Mutating a nanobody against Abyssicoccus albus acylphosphatase

The target is acylphosphatase from Abyssicoccus albus: MITIEYIHITVHGRVQGVGFRQYTKKQADRLGITGTVENVSDYVEIYIDRNCNRIDEFLTSVKKGPSPFSKVNDIKIEHGETNDYFTSFDII

The starting nanobody, numbered sequentially like the target, is: QVQLQESGGGLVQAGGSLRLSCAASGSDFRIYRMGWYRQAPGKQRELVAHSKVFGPPYYADSVKGRFTISRDNAKNTVYLQMNSLKPEDTAVYYCNALVRISEGRYKDYWGQGTQVTVSS

A model of the two together, with the target as the first chain:
């Protein structure tokens, strides 16, 4: 075990102060996704292990958001590699 | 518990270079991110650069192109190469590590700071 692939997701919109990170963790735990979510500047930053089986369902949940008080305006998705790993989905 | 040991600060003339180092030591820790903050007299502490285990490094606009952060994971050490130094870079530089101590639990650790003084 040397390297894992990760997915880097940047979420812009009305996504801070609306329960977005807690919602994201709830969906990740339900779907078996490991990674992190963090408020950064005016956006939400998510990293997940690409090796998880239900990533498409997770991405759909992120795009939908937690409630009518949230709104996802833009999502940027990038890939990368790391020599570390995730064992859970954590709010930072 | 994690301890951070900084080195490499000092006095340098404008246009010069310094390299800061910060080594993390302790037991049973996983570092999520390491980086550098700085604080000049009478000013608030500001983030300078950080390196995460995931994603590209971050740099404050005021140091982009002049400073480079790098990380040696085998030594749990982060470096800040500071080139083209200006008097306004004068500050105490603090190493910071964000450490995952258990599932869902993260803690910030701070070094004691190292003075960087850039004279004209």
């Amino acid at each position: 075990m040397i390297t894992i692939e990760y997915i880097h997701i940047t979420v812009h919109g009305r996504v801070q102060g609306v329960g977005f990170r807690q919602y994201t963790k709830k969906q990740a735990d339900r779907l078996g996704i490991t990674g992190t979510v963090e408020n950064v500047s005016d956006y939400v930053e998510i990293y997940i292990d690409r090796n998880c089986n239900r990533i498409d369902e997770f991405l759909t949940s992120v795009k939908k958001g937690p409630s009518p008080f949230s709104k996802v305006n833009d999502i940027k998705i990038e890939h990368g590699e790391t020599n570390d790993y995730f064992t859970s989905f954590d709010i930072i | 518990q994690v301890q951070l040991q900084e080195s490499g600060g000092g006095l340098v003339q404008a246009g010069g270079s310094l390299r800061l180092s910060c080594a993390a030591s302790g037991s049973d820790f996983r570092i999520y991110r390491m980086g550098w903050y700085r604080q000049a007299p009478g000013k608030q502490r500001e983030l300078v650069a950080h390196s995460k285990v995931f994603g590209p490094p971050y740099y404050a606009d005021s140091v982009k192109g002049r400073f480079t952060i790098s990380r040696d994971n085998a030594k749990n050490t982060v470096y800040l190469q500071m080139n083209s130094l200006k008097p306004e870079d004068t500050a105490v530089y603090y190493c910071n590590a964000l450490v995952r101590i258990s599932e869902g639990r993260y803690k910030d650790y701070w070094g004691q700071g190292t003075q960087v003084t850039v004279s004209s």

All structures and binding outcomes here are computed predictions, not experimental measurements.

Trial 1. With F54H in CDR2, the nanobody is expected to be a weaker binder. Its F54 lies against target Y6, Y47, T82 and F86 and makes a backbone hydrogen bond to Y47, whereas the histidine variant has no reliably modelled pose. A smaller, more polar ring probably suits this largely aromatic patch less well.

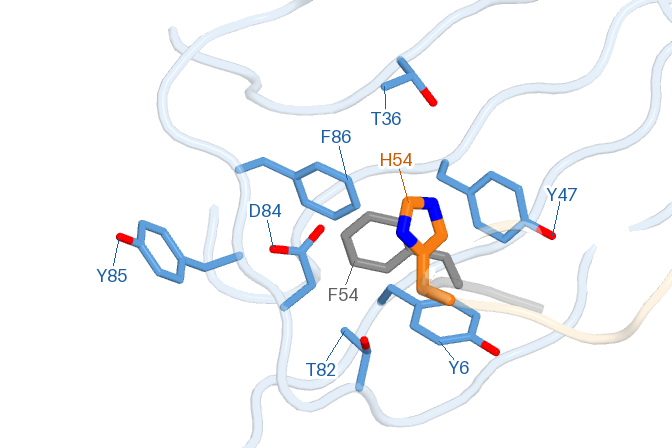
F54H near target Y6, Y47, T82 and F86, with the old side chain gray, the new one orange and target residues blue. The close-ups each come from a single predicted structure, whose polar contacts are dashed; the text goes by what most predictions agree on, which may be fewer bonds.

Trial 2. E103R, in CDR3, is also expected to give a weaker binder. The glutamate rests against target S88, and with arginine the placement of the nanobody becomes uncertain. That modest contact does not explain why the charge reversal is unfavorable.

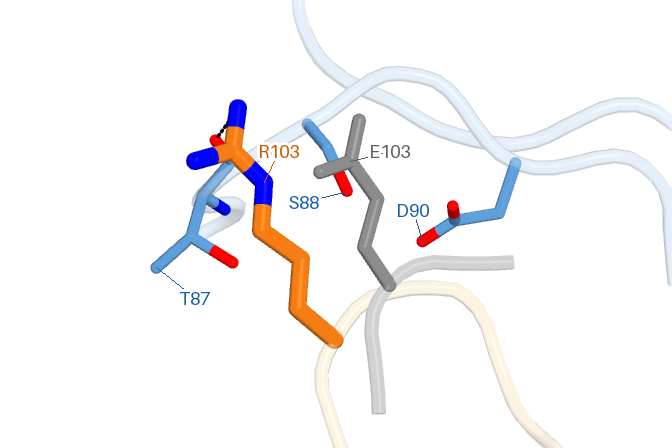
E103R with target T87, S88 and D90.

Trial 3. A weaker binder is predicted for R30H in CDR1. The arginine forms a salt bridge with target D84 and a hydrogen bond to the backbone of Y85. Histidine, shorter and mostly uncharged, may be unable to supply either, and no convincing pose emerges.

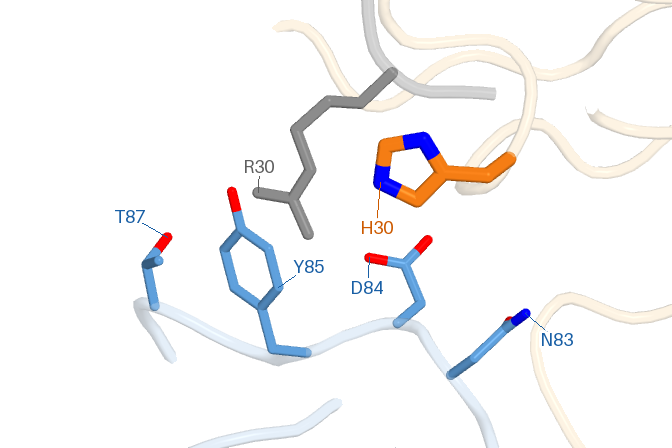
R30H, laid onto the earlier design's pose, near target D84 and Y85.

Trial 4. Together, F54Y, G55A, R100M and G104Y are expected to make a weaker binder. Besides altering F54, they replace glycines whose backbones hydrogen-bond to target Y6 and D90. Methionine also cannot reproduce the salt bridge from binder R100 to target D90, or its hydrogen bonds to T87 and S88. The complex is no longer modelled with confidence, but no single mutation can be blamed.

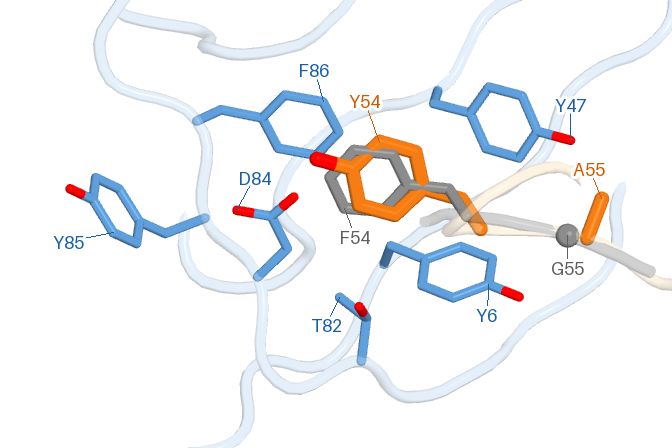
F54Y and G55A near target Y6, Y47, T82 and F86.

Trial 5. F54L is expected to leave the nanobody a weaker binder, again without a dependable pose. Leucine keeps the hydrophobic character but loses the flat ring. Taken with the histidine result, this suggests that the patch around target Y6, Y47 and F86 favors a side chain that is both aromatic and nonpolar.

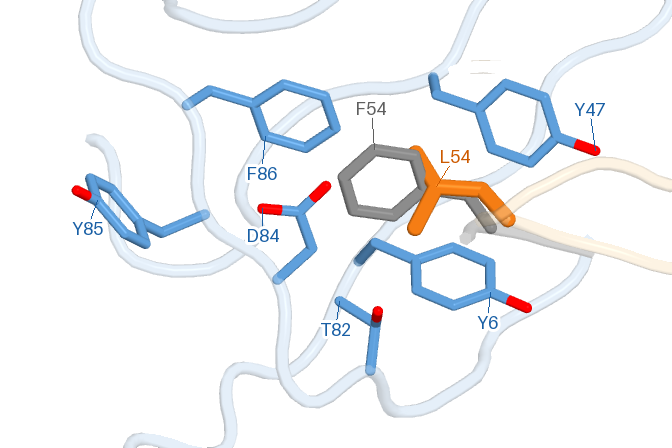
F54L among target Y6, Y47, T82 and F86.

Trial 6. G104N in CDR3 is expected to produce a much stronger binder. Asparagine keeps the glycine's backbone hydrogen bond to target D90, while adding packing against K25 and a hydrogen bond to the backbone of I91. Binder E103 also gains a salt bridge with target K25, although it comes near the like charge of D29. The small amide plausibly anchors the loop along this target strand. This becomes the best design so far.

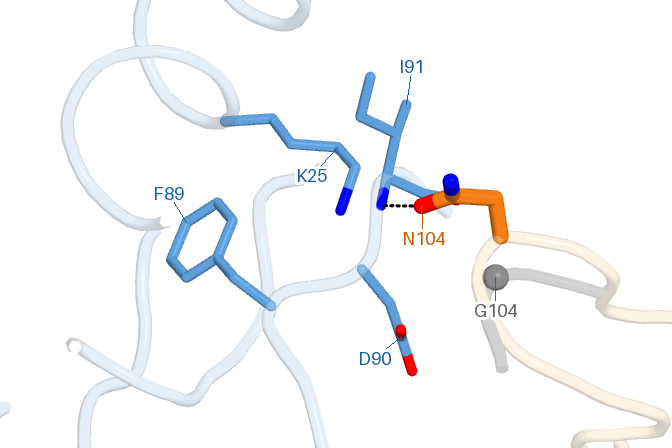
G104N with target K25, D90 and I91.

Trial 7. Adding Y32N in CDR1 gives what is expected to be a weaker binder than the best design so far. The tyrosine packs against target I92, which asparagine only grazes. Elsewhere, binder F54 regains its backbone hydrogen bond to target Y47, but binder R30 stops packing against target Y85. The lost packing may outweigh the gain in this setting, and the mutation is set aside.

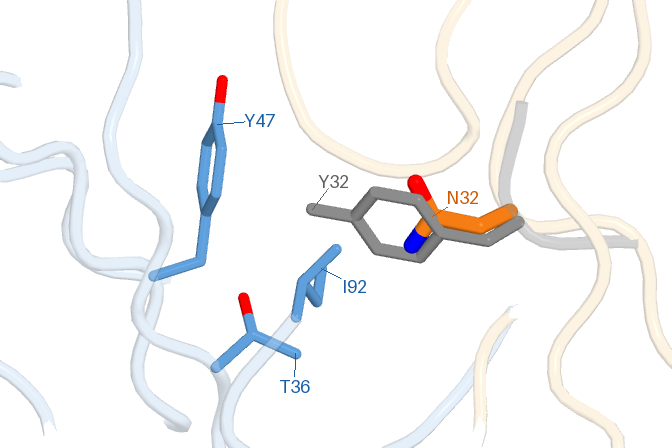
Y32N with target T36, Y47 and I92.

Trial 8. The prediction for V53A in CDR2 is a weaker binder, so valine stays. Both residues make a backbone hydrogen bond to target T82 and pack against D84. The contacts therefore offer no clear explanation.

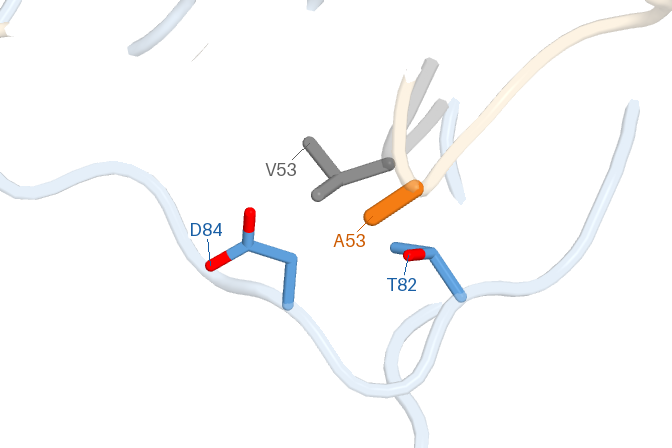
V53A beside target T82 and D84.

Trial 9. I101L in CDR3 is expected to bind about as well as the best design so far. Neither isomer makes lasting contact with the target, which may be why the swap matters so little. Isoleucine is retained.

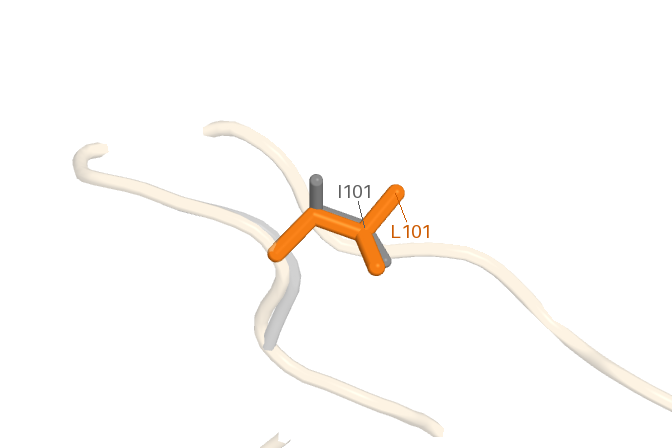
I101L, with no target residue close enough to be drawn.

Trial 10. The combination of Y32K, F54Y, E103P and Y106H is expected to be a much weaker binder. The pose shifts, and binder K32 trades packing on target I92 for a salt bridge with D84. Binder Y54 keeps only target Y47 and F86 from the phenylalanine's broad patch. Binder P103 makes a backbone hydrogen bond to target S88 but lacks the salt bridge to K25, while binder H106 still packs on target D90 and I92 but loses the hydrogen bond to D90.

In the shifted pose, binder H50 and Y58 reach target V40, and binder K52 pairs with target E38. However, binder R30 lets go of target Y85, and binder V53 loses its hydrogen bond to target T82. The new contacts apparently fail to compensate, though the mutations cannot be judged separately.

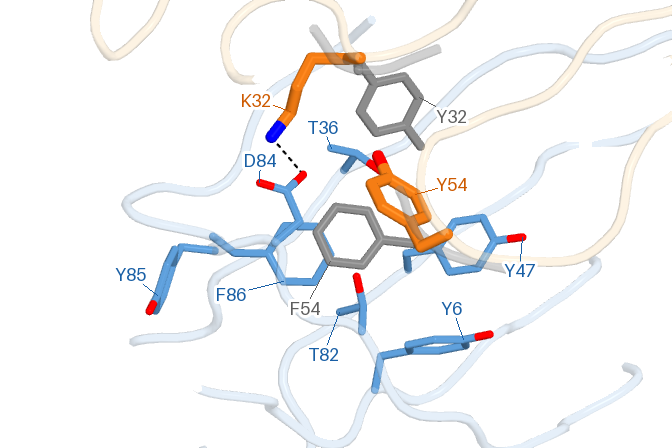
F54Y and Y32K near target Y47, D84 and F86.

Trial 11. R33G in CDR1 is expected to yield a much weaker binder. The arginine forms a salt bridge with target E38, and the glycine variant cannot be placed reliably on the target. This charge pair may help hold the nanobody in position.

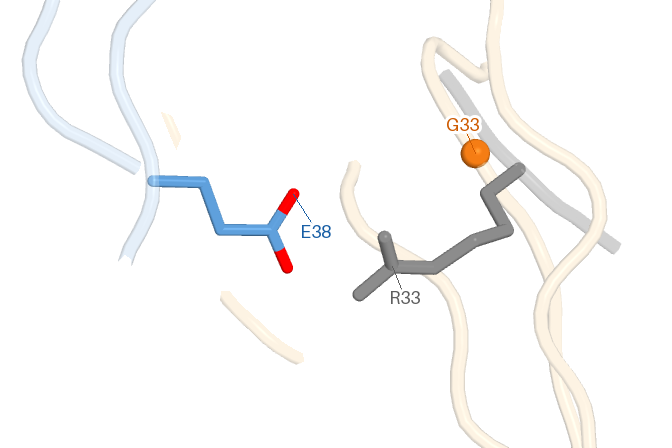
R33G with target E38.

Trial 12. A much weaker binder is expected from Y32N, R33I, V53M and Y106L together, and the pose is uncertain. The replaced residues contact target I92, E38, T82, D84 and D90. Isoleucine cannot form the salt bridge to E38, nor leucine the tyrosine's hydrogen bond to D90. The first loss echoes trial 11, but any of these mutations may contribute.

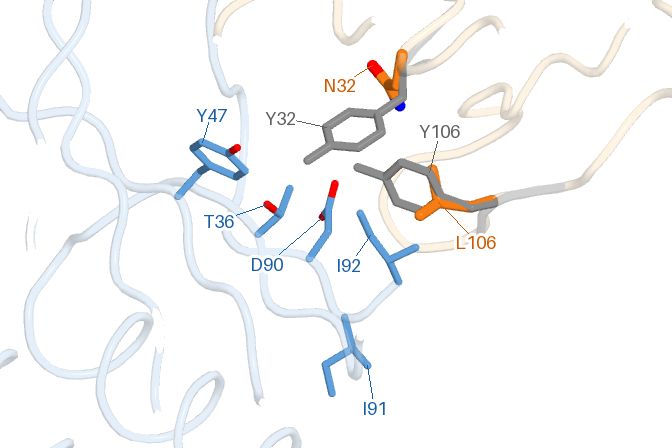
Y106L and Y32N, laid onto the earlier design's pose, near target D90 and I92.

Trial 13. With F29L, Y32N, V53A and Y58K, the nanobody is expected to be a stronger binder. Binder positions 29 and 58 have no steady target contact before or after. Binder N32 only brushes target I92, A53 preserves the contacts with target T82 and D84, and F54 recovers its backbone hydrogen bond to target Y47.

That bond also returned in trial 7, so the contacts do not account for the gain. Y32N and V53A were each unfavorable alone, showing that single results need not predict a combination. All four mutations join G104N in the best design so far.

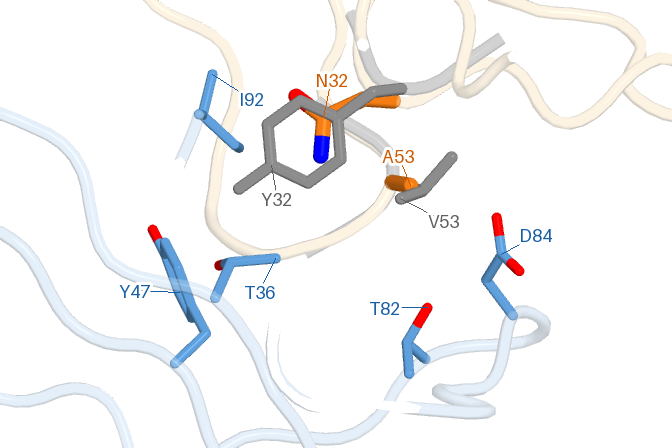
V53A and Y32N with target T82, D84 and I92.

Trial 14. R33Q is expected to make a much weaker binder, and it is not kept. Glutamine can donate hydrogen bonds but cannot replace the salt bridge to target E38, and no trustworthy pose results. Since glycine fares similarly, the arginine's charge and reach probably matter more than polarity alone.

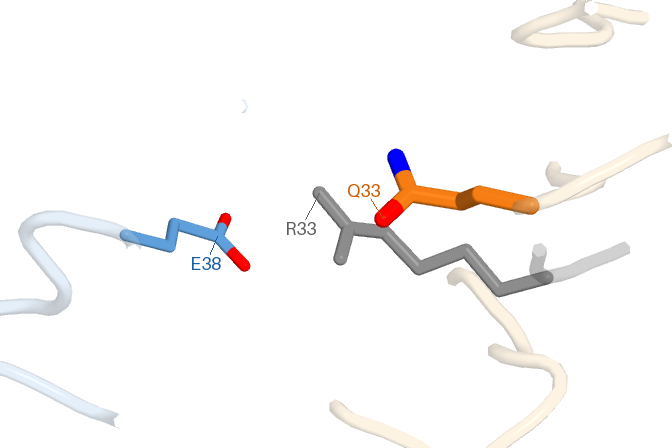
R33Q with target E38.

Trial 15. For K107E in CDR3, the expectation is a stronger binder. Neither lysine nor glutamate steadily touches the target, and binder R30 loses its salt bridge with target D84. The contacts leave the improvement unexplained, although an indirect effect on the loop is possible. The mutation is carried into the best design so far.

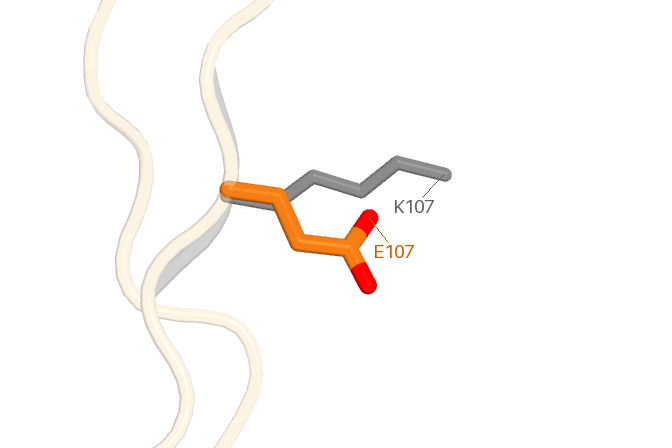
K107E, with no target residue near enough to be drawn.

Trial 16. R30W, F54L, N104E and Y106N together are expected to give a much weaker binder, with no dependable pose. They replace the nanobody's side chains at target Y85, the aromatic patch, K25 and I91, and D90 and I92. F54L was already unfavorable alone, and binder E104 could put a negative charge near target D90, but their shares cannot be separated.

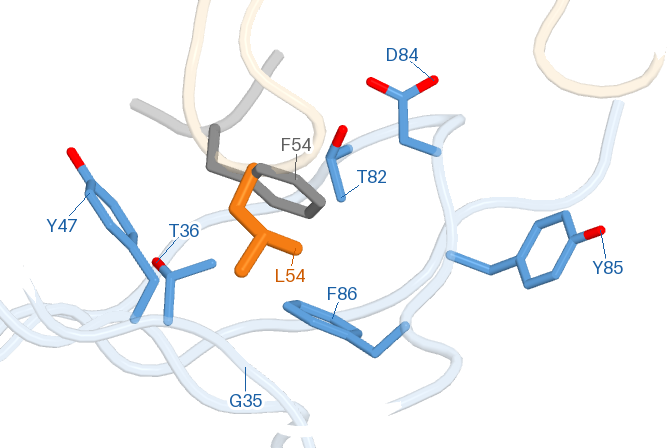
F54L near target Y6, Y47, T82 and F86.

The best design overall comes from trial 15 and carries F29L, Y32N, V53A, Y58K, G104N and K107E. It has a confidently modelled interface and is expected to be a much stronger binder than the starting nanobody.

Its sequence is: QVQLQESGGGLVQAGGSLRLSCAASGSDLRINRMGWYRQAPGKQRELVAHSKAFGPPKYADSVKGRFTISRDNAKNTVYLQMNSLKPEDTAVYYCNALVRISENRYEDYWGQGTQVTVSS

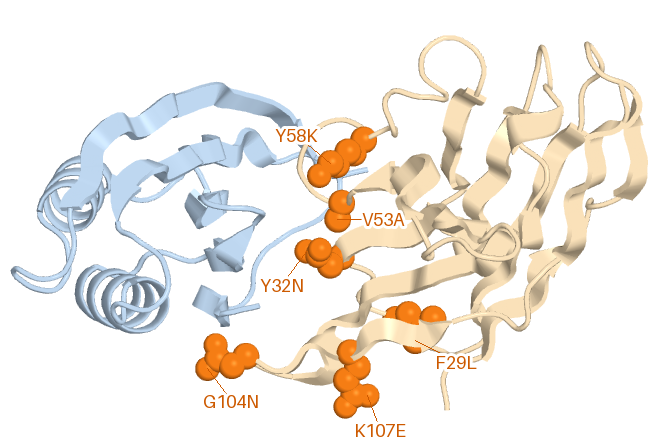
The final complex, with the target pale blue, the binder pale orange and side chains that differ from the start as orange spheres.

Against this target, the predictions favor phenylalanine at binder position 54, lying against target Y6, Y47, T82, D84, Y85 and F86. Around it, binder A53 and G55 make backbone hydrogen bonds to target T82 and Y6, and binder K52 hydrogen-bonds to target Y47. In CDR1, they favor arginine at 33 to pair with target E38, and arginine at 30, which holds target Y85 even without its salt bridge to D84.

In CDR3, they favor asparagine at 104 to reach target K25 and the backbone of I91, and glutamate at 103, which pairs with K25. Binder R100 and Y106 provide a positive charge and a hydrogen-bonding ring at target D90, though they were only replaced alongside other residues. The predictions argue against histidine or leucine at binder position 54, histidine at 30, arginine at 103 and, most strongly, losing the arginine at 33.